# A minibinder interface with a Granulosicoccus ferredoxin

The starting design is an 88-residue minibinder that lays four strands and their adjoining loops against its target, the ferredoxin subunit of the toluene 1,2-dioxygenase system from Granulosicoccus.

Target sequence: MTTTINDINQAGNHRLVALDELKPGVPYRVLHEGTGILLCLVEGTVHAVHDTCTHEDISLSLGVLCEHRLRCPLHGSQFDIRTGKVLDEPAEADLPVFDVSIVDGWVCI

Starting sequence: MLTPKEIKEKYGIDVDIIENPKEEDFAFLGEDGMFLRELVDEKGKYMASIVFKSKDGDYYHAAFIIDTKEEFEKRKEKMVEIAKEYIQ

The two are predicted to dock like this:
């Protein structure tokens, strides 16, 4: 009896993107079940937050990453991508965060 | 060279200086000193952003969102021109 990669993924859910597609410091947007998830590779760890800024309903995928601080592209709100915590106005609410894992070279949720 | 406030008022482009930058976080800029990205979201909004390093060594992020492709292309061209003025 042989365990396949698909069997492992069923225990760890869905493949979002190959890890090789992520560039350090460049946010990467994926869609999962109609929800935009933003993947951020920082210091060898992939962090996952909701893709939509809590101040305005816009994508954070074109934002700027400095260390673990993600800056919204339009109004400059900042978030800690490890926790989703809002760090700067005009946003006032935290980003939802997601648990992801690396399985066989894939970012999985 | 227009200031970030003047650029916002005249062209509707948000320009922000990046505080406390670490040079290693901007390796993606490469030799051009700028990195342009664009996106059309599921609502049909057009977004563009450009990260760039000015001639004075500061890092900036310019971005905008707009509803129409024709105006998007025009504003994107202006944004690139502005970034080049800051870089030179």
């Amino acid at each position: 009896m042989t365990t396949t990669i698909n069997d492992i993924n069923q225990a760890g859910n869905h493949r979002l993107v190959a890890l090789d597609e992520l560039k350090p410091g460049v946010p990467y947007r994926v869609l999962h079940e109609g929800t935009g998830i933003l993947l951020c590779l920082v210091e060898g760890t992939v962090h996952a937050v909701h893709d939509t800024c809590t101040h305005e309903d816009i994508s954070l995928s074109l934002g700027v990453l400095c260390e673990h601080r993600l800056r919204c592209p339009l109004h400059g709100s900042q978030f800690d991508i490890r926790t989703g915590k809002v760090l700067d106005e005009p946003a006032e609410a935290d980003l939802p965060v997601f648990d992801v894992s690396i399985v066989d070279g894939w970012v999985c949720i | 060279m227009l200031t970030p406030k003047e650029i916002k008022e005249k062209y509707g482009i948000d320009v922000d200086i990046i505080e406390n930058p670490k040079e290693e976080d901007f390796a993606f800029l490469g030799e051009d000193g700028m990195f342009l990205r664009e996106l059309v979201d599921e609502k049909g909004k057009y977004m563009a952003s450009i990260v760039f390093k000015s001639k004075d060594g500061d890092y900036y992020h310019a971005a905008f969102i707009i509803d129409t492709k024709e105006e998007f292309e025009k504003r994107k061209e202006k944004m690139v021109e502005i970034a080049k003025e800051y870089i030179q």

Every structure and binding outcome described here is computed rather than measured.

Binder residues Arg37, Leu39, Met47 and Ser49 gather around target Leu62, while the fourth strand covers target Val64, Pro73 and Leu74. Around this largely nonpolar centre, salt bridges reach target Arg29, Asp57, Glu67 and Arg71. Each mutant is made from, and compared with, the best design so far, called the template.

## The central strands and their loops

The predicted outcome for D14M, E38R and M47I, relative to the starting template, is a large loss. Binder Met47 originally rests against target Leu62, whereas Asp14 and Glu38 only graze the target. The mutant cannot be placed reliably. A β-branched isoleucine may fit worse than flexible methionine, but no mutation is tested alone.

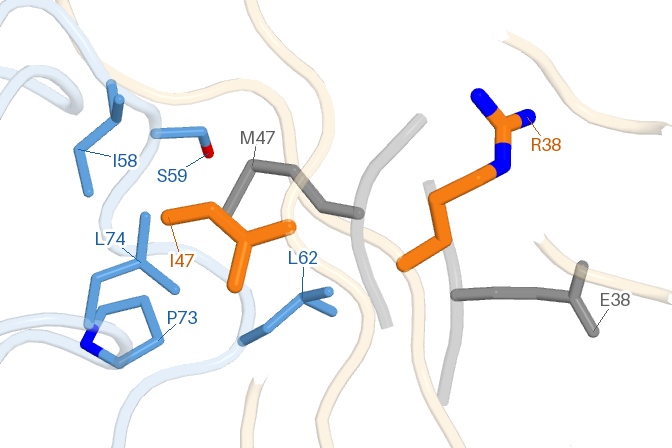
M47I and E38R overlaid on the template's pose near target Ile58, Leu62 and Pro73, with old side chains gray, new ones orange and target residues blue. These views use one predicted model apiece and draw its polar contacts as dashes; the text goes by what most predictions agree on, which may be fewer bonds.

The F35Y and S49A mutant is modelled to bind far less tightly than the template. In the template, Phe35 touches target Val26, and Ser49 hydrogen-bonds to the backbone of target Leu62. Alanine cannot make that bond, a plausible cause, although no dependable complex emerges and the tyrosine may contribute.

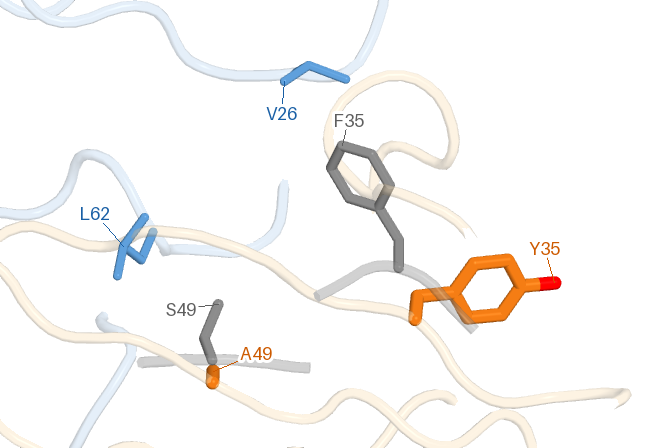
S49A and F35Y overlaid on the template's pose beside target Val26 and Leu62.

Following E42D and A48K, the binder is expected to hold the target much less tightly. Its placement becomes uncertain. Shortening binder Glu42 could strain its salt bridge to target Arg29, while lysine adds bulk and charge where the third-strand alanine only brushes target Leu62.

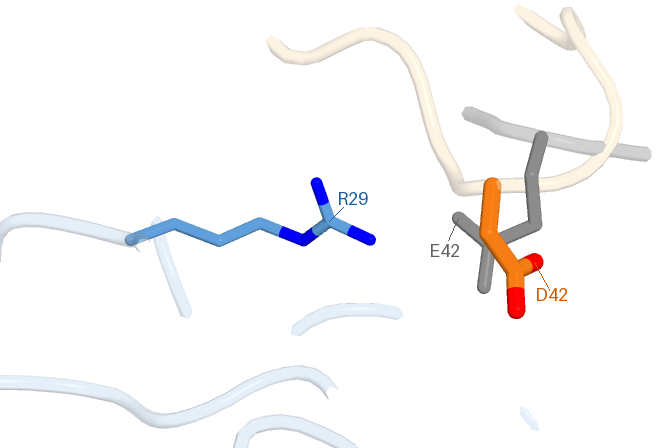
E42D overlaid on the template's pose beside target Arg29.

The next mutant combines D25Y, E42Y and I65F, and is predicted to be a far looser binder. Aromatic rings replace binder Asp25, which bonds to the backbone of target Glu67; Glu42, which pairs with target Arg29; and Ile65, which meets target Leu74. Lost charge and crowding are both possible explanations, with no reliable structure to distinguish them.

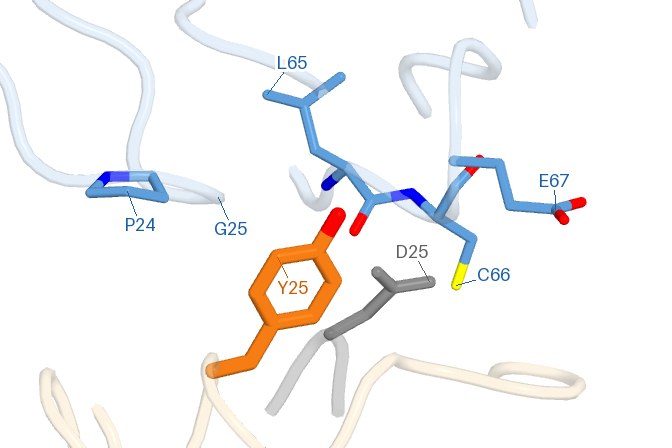
D25Y overlaid on the template's pose near target Leu65, Cys66 and Glu67.

## The surface around target Leu62, Val64 and Pro73

For P21M and H61L, the computed outcome is a gain over the template. Binder Pro21 has no lasting contact, but Met21 reaches from its loop to target Val64 and Cys66. On the fourth strand, Leu61 gives up histidine's bond to the backbone of target Leu62 while staying against Val64 and Pro73. Better nonpolar coverage of Val64 may explain the gain. Elsewhere, binder Asp14 and Asn20 gain hydrogen bonds to target His75 and Arg69, respectively, and binder Asp16 loses its salt bridge to target Arg71. This mutant becomes the template.

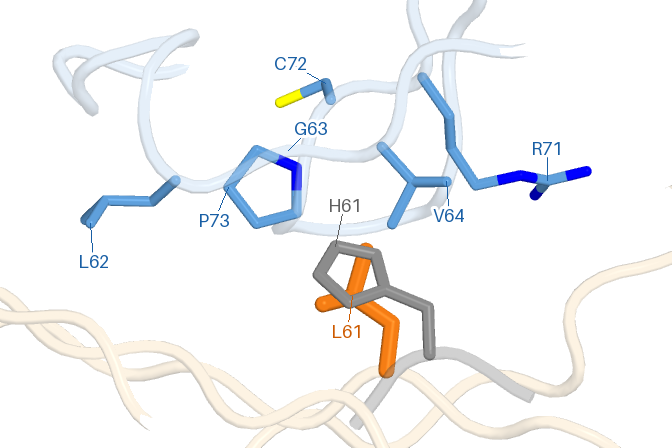
H61L beside target Leu62, Gly63, Val64 and Pro73.

The R37N, E38L and D41E mutant is predicted to bind far more weakly than this template. Binder Arg37 hydrogen-bonds to the backbone of target Ser61, Leu62 and Gly63, whereas the other mutated residues scarcely reach the target. Asparagine is probably too short to preserve that network, though the mutant yields no trustworthy arrangement.

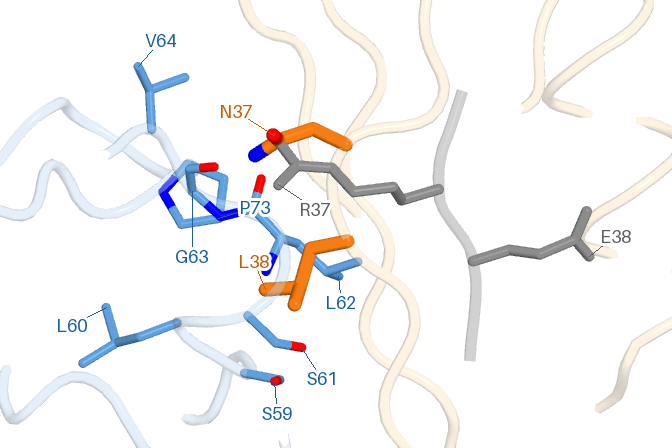
R37N and E38L overlaid on the template's pose near target Ser61, Leu62 and Gly63.

After M47L and S49A, binding is expected to be much weaker. Binder Met47 spans target Ile58, Ser59 and Leu62, which branched leucine may do less well, and the hydroxyl of binder Ser49 is again removed. The mutant's contacts are uncertain, but a repeated loss with S49A suggests that its hydrogen bond matters.

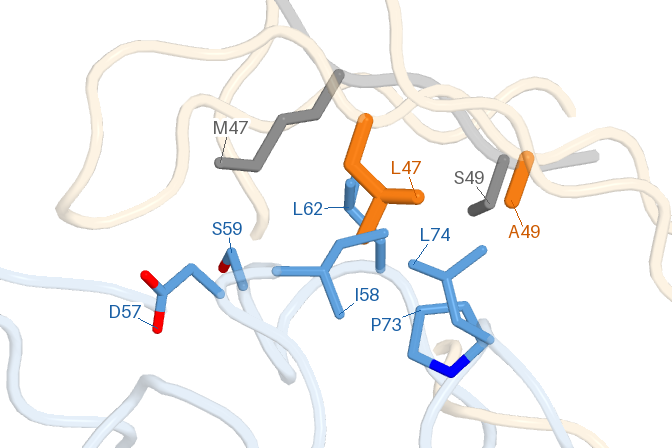
M47L and S49A overlaid on the template's pose near target Ile58, Ser59 and Leu62.

With D14M, L61I and A63S, the result is a far looser predicted binder. Methionine cannot reproduce the bond from binder Asp14 to target His75, isoleucine changes the shape facing target Val64, and serine brings a polar group to target Pro73. Any of these could be costly, and the modelled complex is too uncertain to separate them.

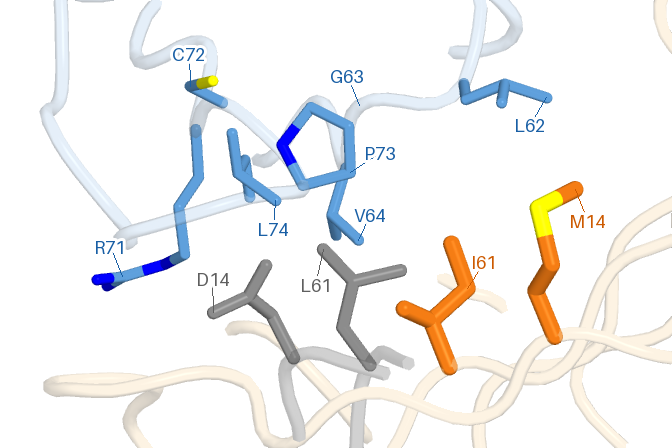
L61I and D14M with target Val64, Pro73 and Leu74.

## The first strand and the region of target Arg71

The modelled outcome for D16Q and D25E is a gain. Binder Asp16 bonds to the backbone of target His75; the longer, neutral Gln16 instead lies along target Arg71 and hydrogen-bonds to it and to the backbone of Cys72 and Pro73. An amide both donates and accepts hydrogen bonds, which may suit this site. Binder Glu25 stays against target Cys66 and bonds to the backbone of Glu67, despite their like charges. Binder Ile18 and Phe28 also gain contact with target Val64 and Val26, respectively. Both mutations are carried forward.

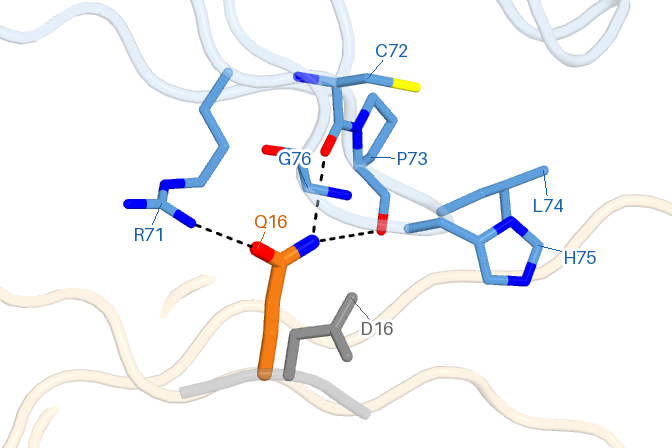
D16Q beside target Arg71, Cys72, Pro73 and His75.

The T3S, D14Y and N20D mutant is computed to bind more tightly than the template. Binder Tyr14 covers target His75 as well as Leu74, and Asp20 turns a marginal loop position into salt bridges with target Arg69 and Arg71, its backbone also bonding to Arg69. Position 3 makes no steady contact before or after, and binder Lys22 loses its bridge to target Glu67. The broader ring and the complementary charge may both help. This mutant is the new template.

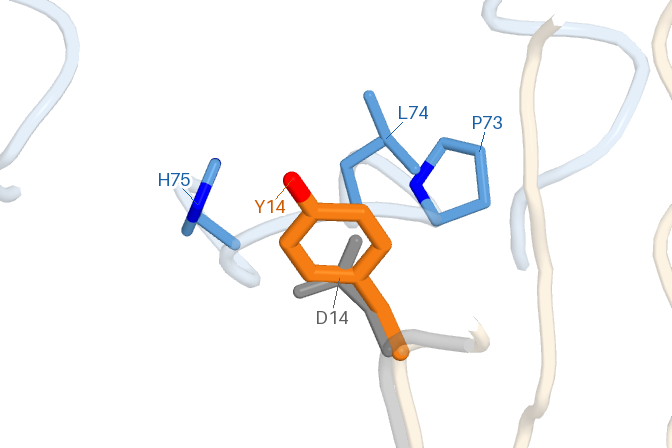
D14Y beside target Pro73, Leu74 and His75.

## The fourth strand over target Pro73

Following A48I and A63L, the binder is predicted to bind far less tightly. Position 48 remains at the fringe of target Leu62, while binder Leu63 extends alanine's contact with target Pro73 to Ile58 and Leu74. Binder Leu39 and Met47 lose target Ser59, although other contacts form. The contacts do not readily explain so large a loss.

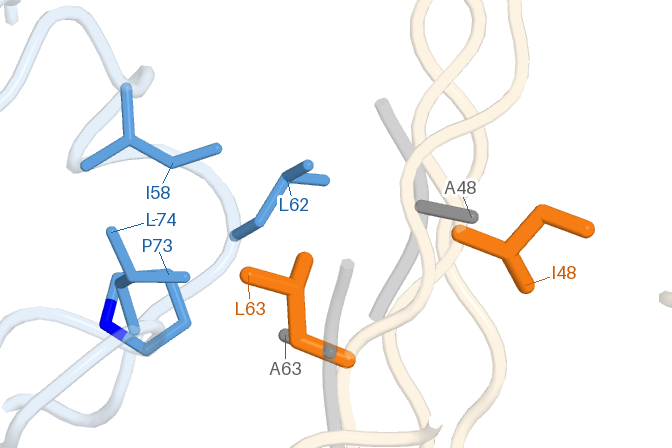
A63L and A48I with target Ile58, Leu62, Pro73 and Leu74.

Pairing I18V with A63L gives a looser binder in the prediction. Leu63 again touches more of the target, but the shorter Val18 largely withdraws from target Val64, and binder Asp20 loses its salt bridges. Both Leu63 mutants suggest that bulk here shifts how the sheet sits, though neither isolates it.

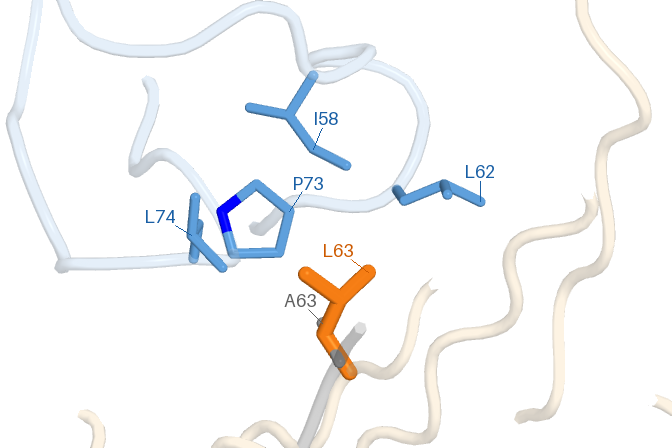
A63L among target Ile58, Leu62, Pro73 and Leu74.

## The flanks at target Arg29 and Arg71

The predicted outcome for D41W and E42D is a loss. Binder Asp41 hardly meets the target, whereas Trp41 lies across target Asp57, Ile58 and Ser59 and bonds to Asp51. Binder Asp42 keeps the bridge to target Arg29 but loses Leu31, and binder Asp20 loses its backbone bond to target Arg69. The added surface apparently fails to compensate.

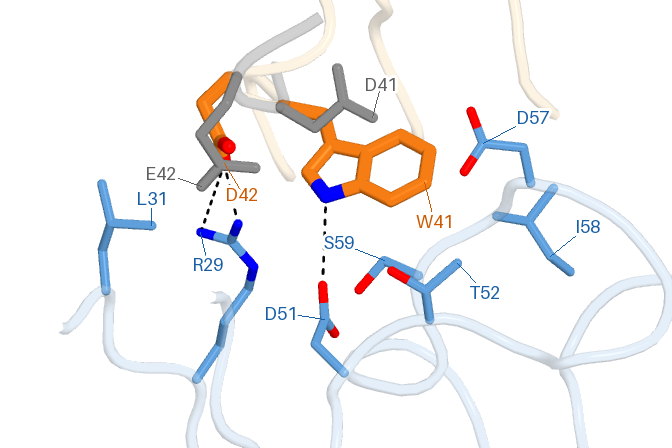
D41W and E42D near target Arg29, Leu31, Asp51 and Asp57.

The I18V and L39K mutant is modelled to bind less tightly than the template. Binder Lys39 retains leucine's contacts with target Ser59 and Leu62 but brings a positive charge beside target Arg29. Repulsion there may add to the cost of Val18, which again only skims target Val64.

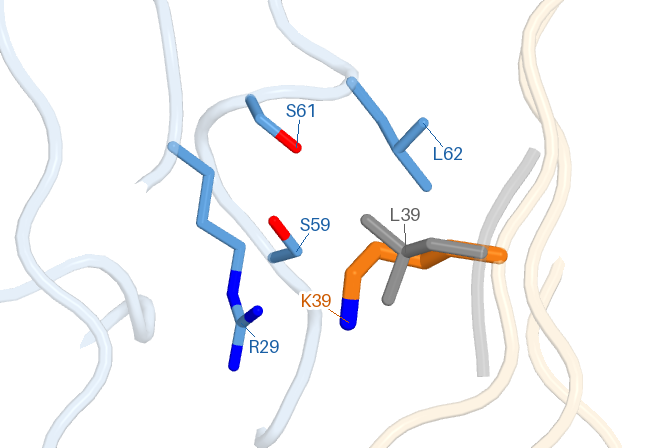
L39K beside target Arg29, Ser59 and Leu62.

After R37S, L39F and E42D, weaker binding is expected. Binder Ser37 lacks arginine's bonds to the target backbone, and Asp42 no longer holds target Arg29 or Leu31. Binder Phe39 keeps leucine's contacts and adds target Arg29, seemingly too little to offset those losses.

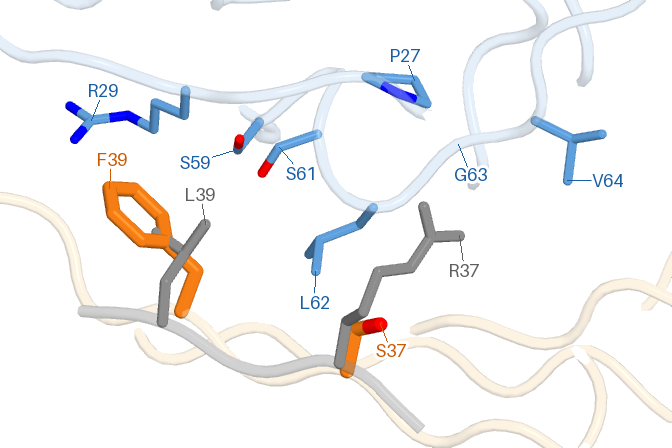
L39F and R37S near target Arg29, Ser61, Leu62 and Gly63.

The mutant carrying Q16R, L61N and I65V is a looser predicted binder than the template. Binder Arg16 touches target His75 and Gly76, but forfeits glutamine's hydrogen bonds and sits near the like-charged target Arg71. Binder Asn61 bonds to the backbone of target Leu62 but leaves Pro73, and Val65 loses isoleucine's contact with target Ile58. Repulsion and thinner packing may both contribute.

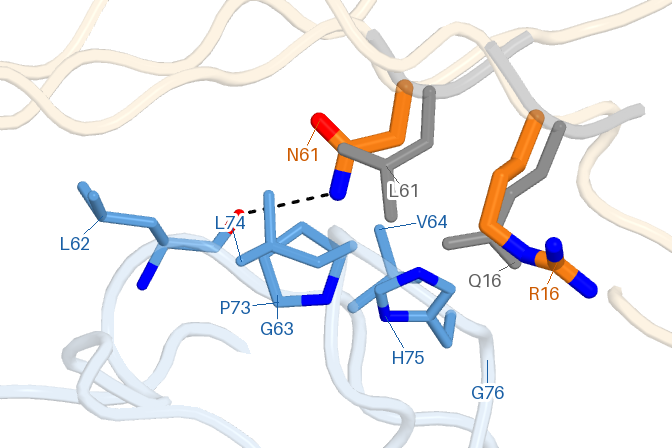
Q16R and L61N with target Leu62, Val64, Pro73 and His75.

## The interface as a whole

The best design carries T3S, D14Y, D16Q, N20D, P21M, D25E and H61L. It is predicted to bind far better than the starting design, with a confidently modelled interface.

Final sequence: MLSPKEIKEKYGIYVQIIEDMKEEEFAFLGEDGMFLRELVDEKGKYMASIVFKSKDGDYYLAAFIIDTKEEFEKRKEKMVEIAKEYIQ

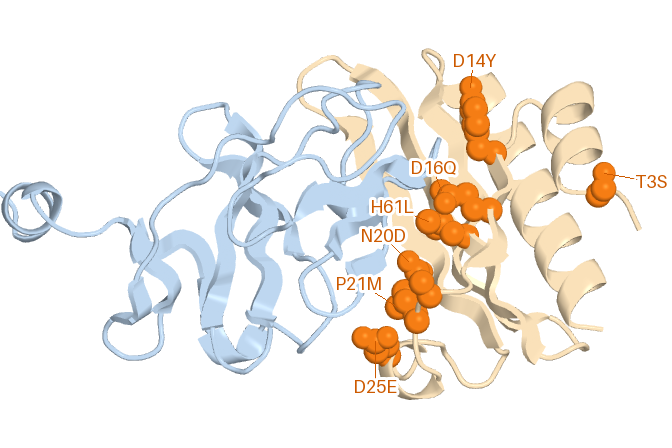
The final complex, with the target pale blue, the binder pale orange and side chains that differ from the start as orange spheres.

Because the mutations come in groups, preferences at single positions remain inferences. Around target Leu62, the predictions favor keeping binder Arg37 and Ser49 to bond with the backbone, and nonpolar Leu39 and Met47 to cover the side chain. Over target Val64, Cys66 and Pro73, they favor hydrophobic Ile18, Met21 and Leu61, with a small Ala63 alongside.

At the rim, they favor an aromatic residue at binder position 14 over target Leu74 and His75, an amide at 16 beside target Arg71, an acid at 20 for target Arg69 and Arg71, and glutamates at 25 and 42 to reach the target's Glu67 backbone and Arg29. They disfavor positive charge at 16 or 39, shorter side chains at 18, 37 or 42, loss of the hydroxyl at 49, and extra bulk at 48 or 63, even when a larger residue touches more of the target.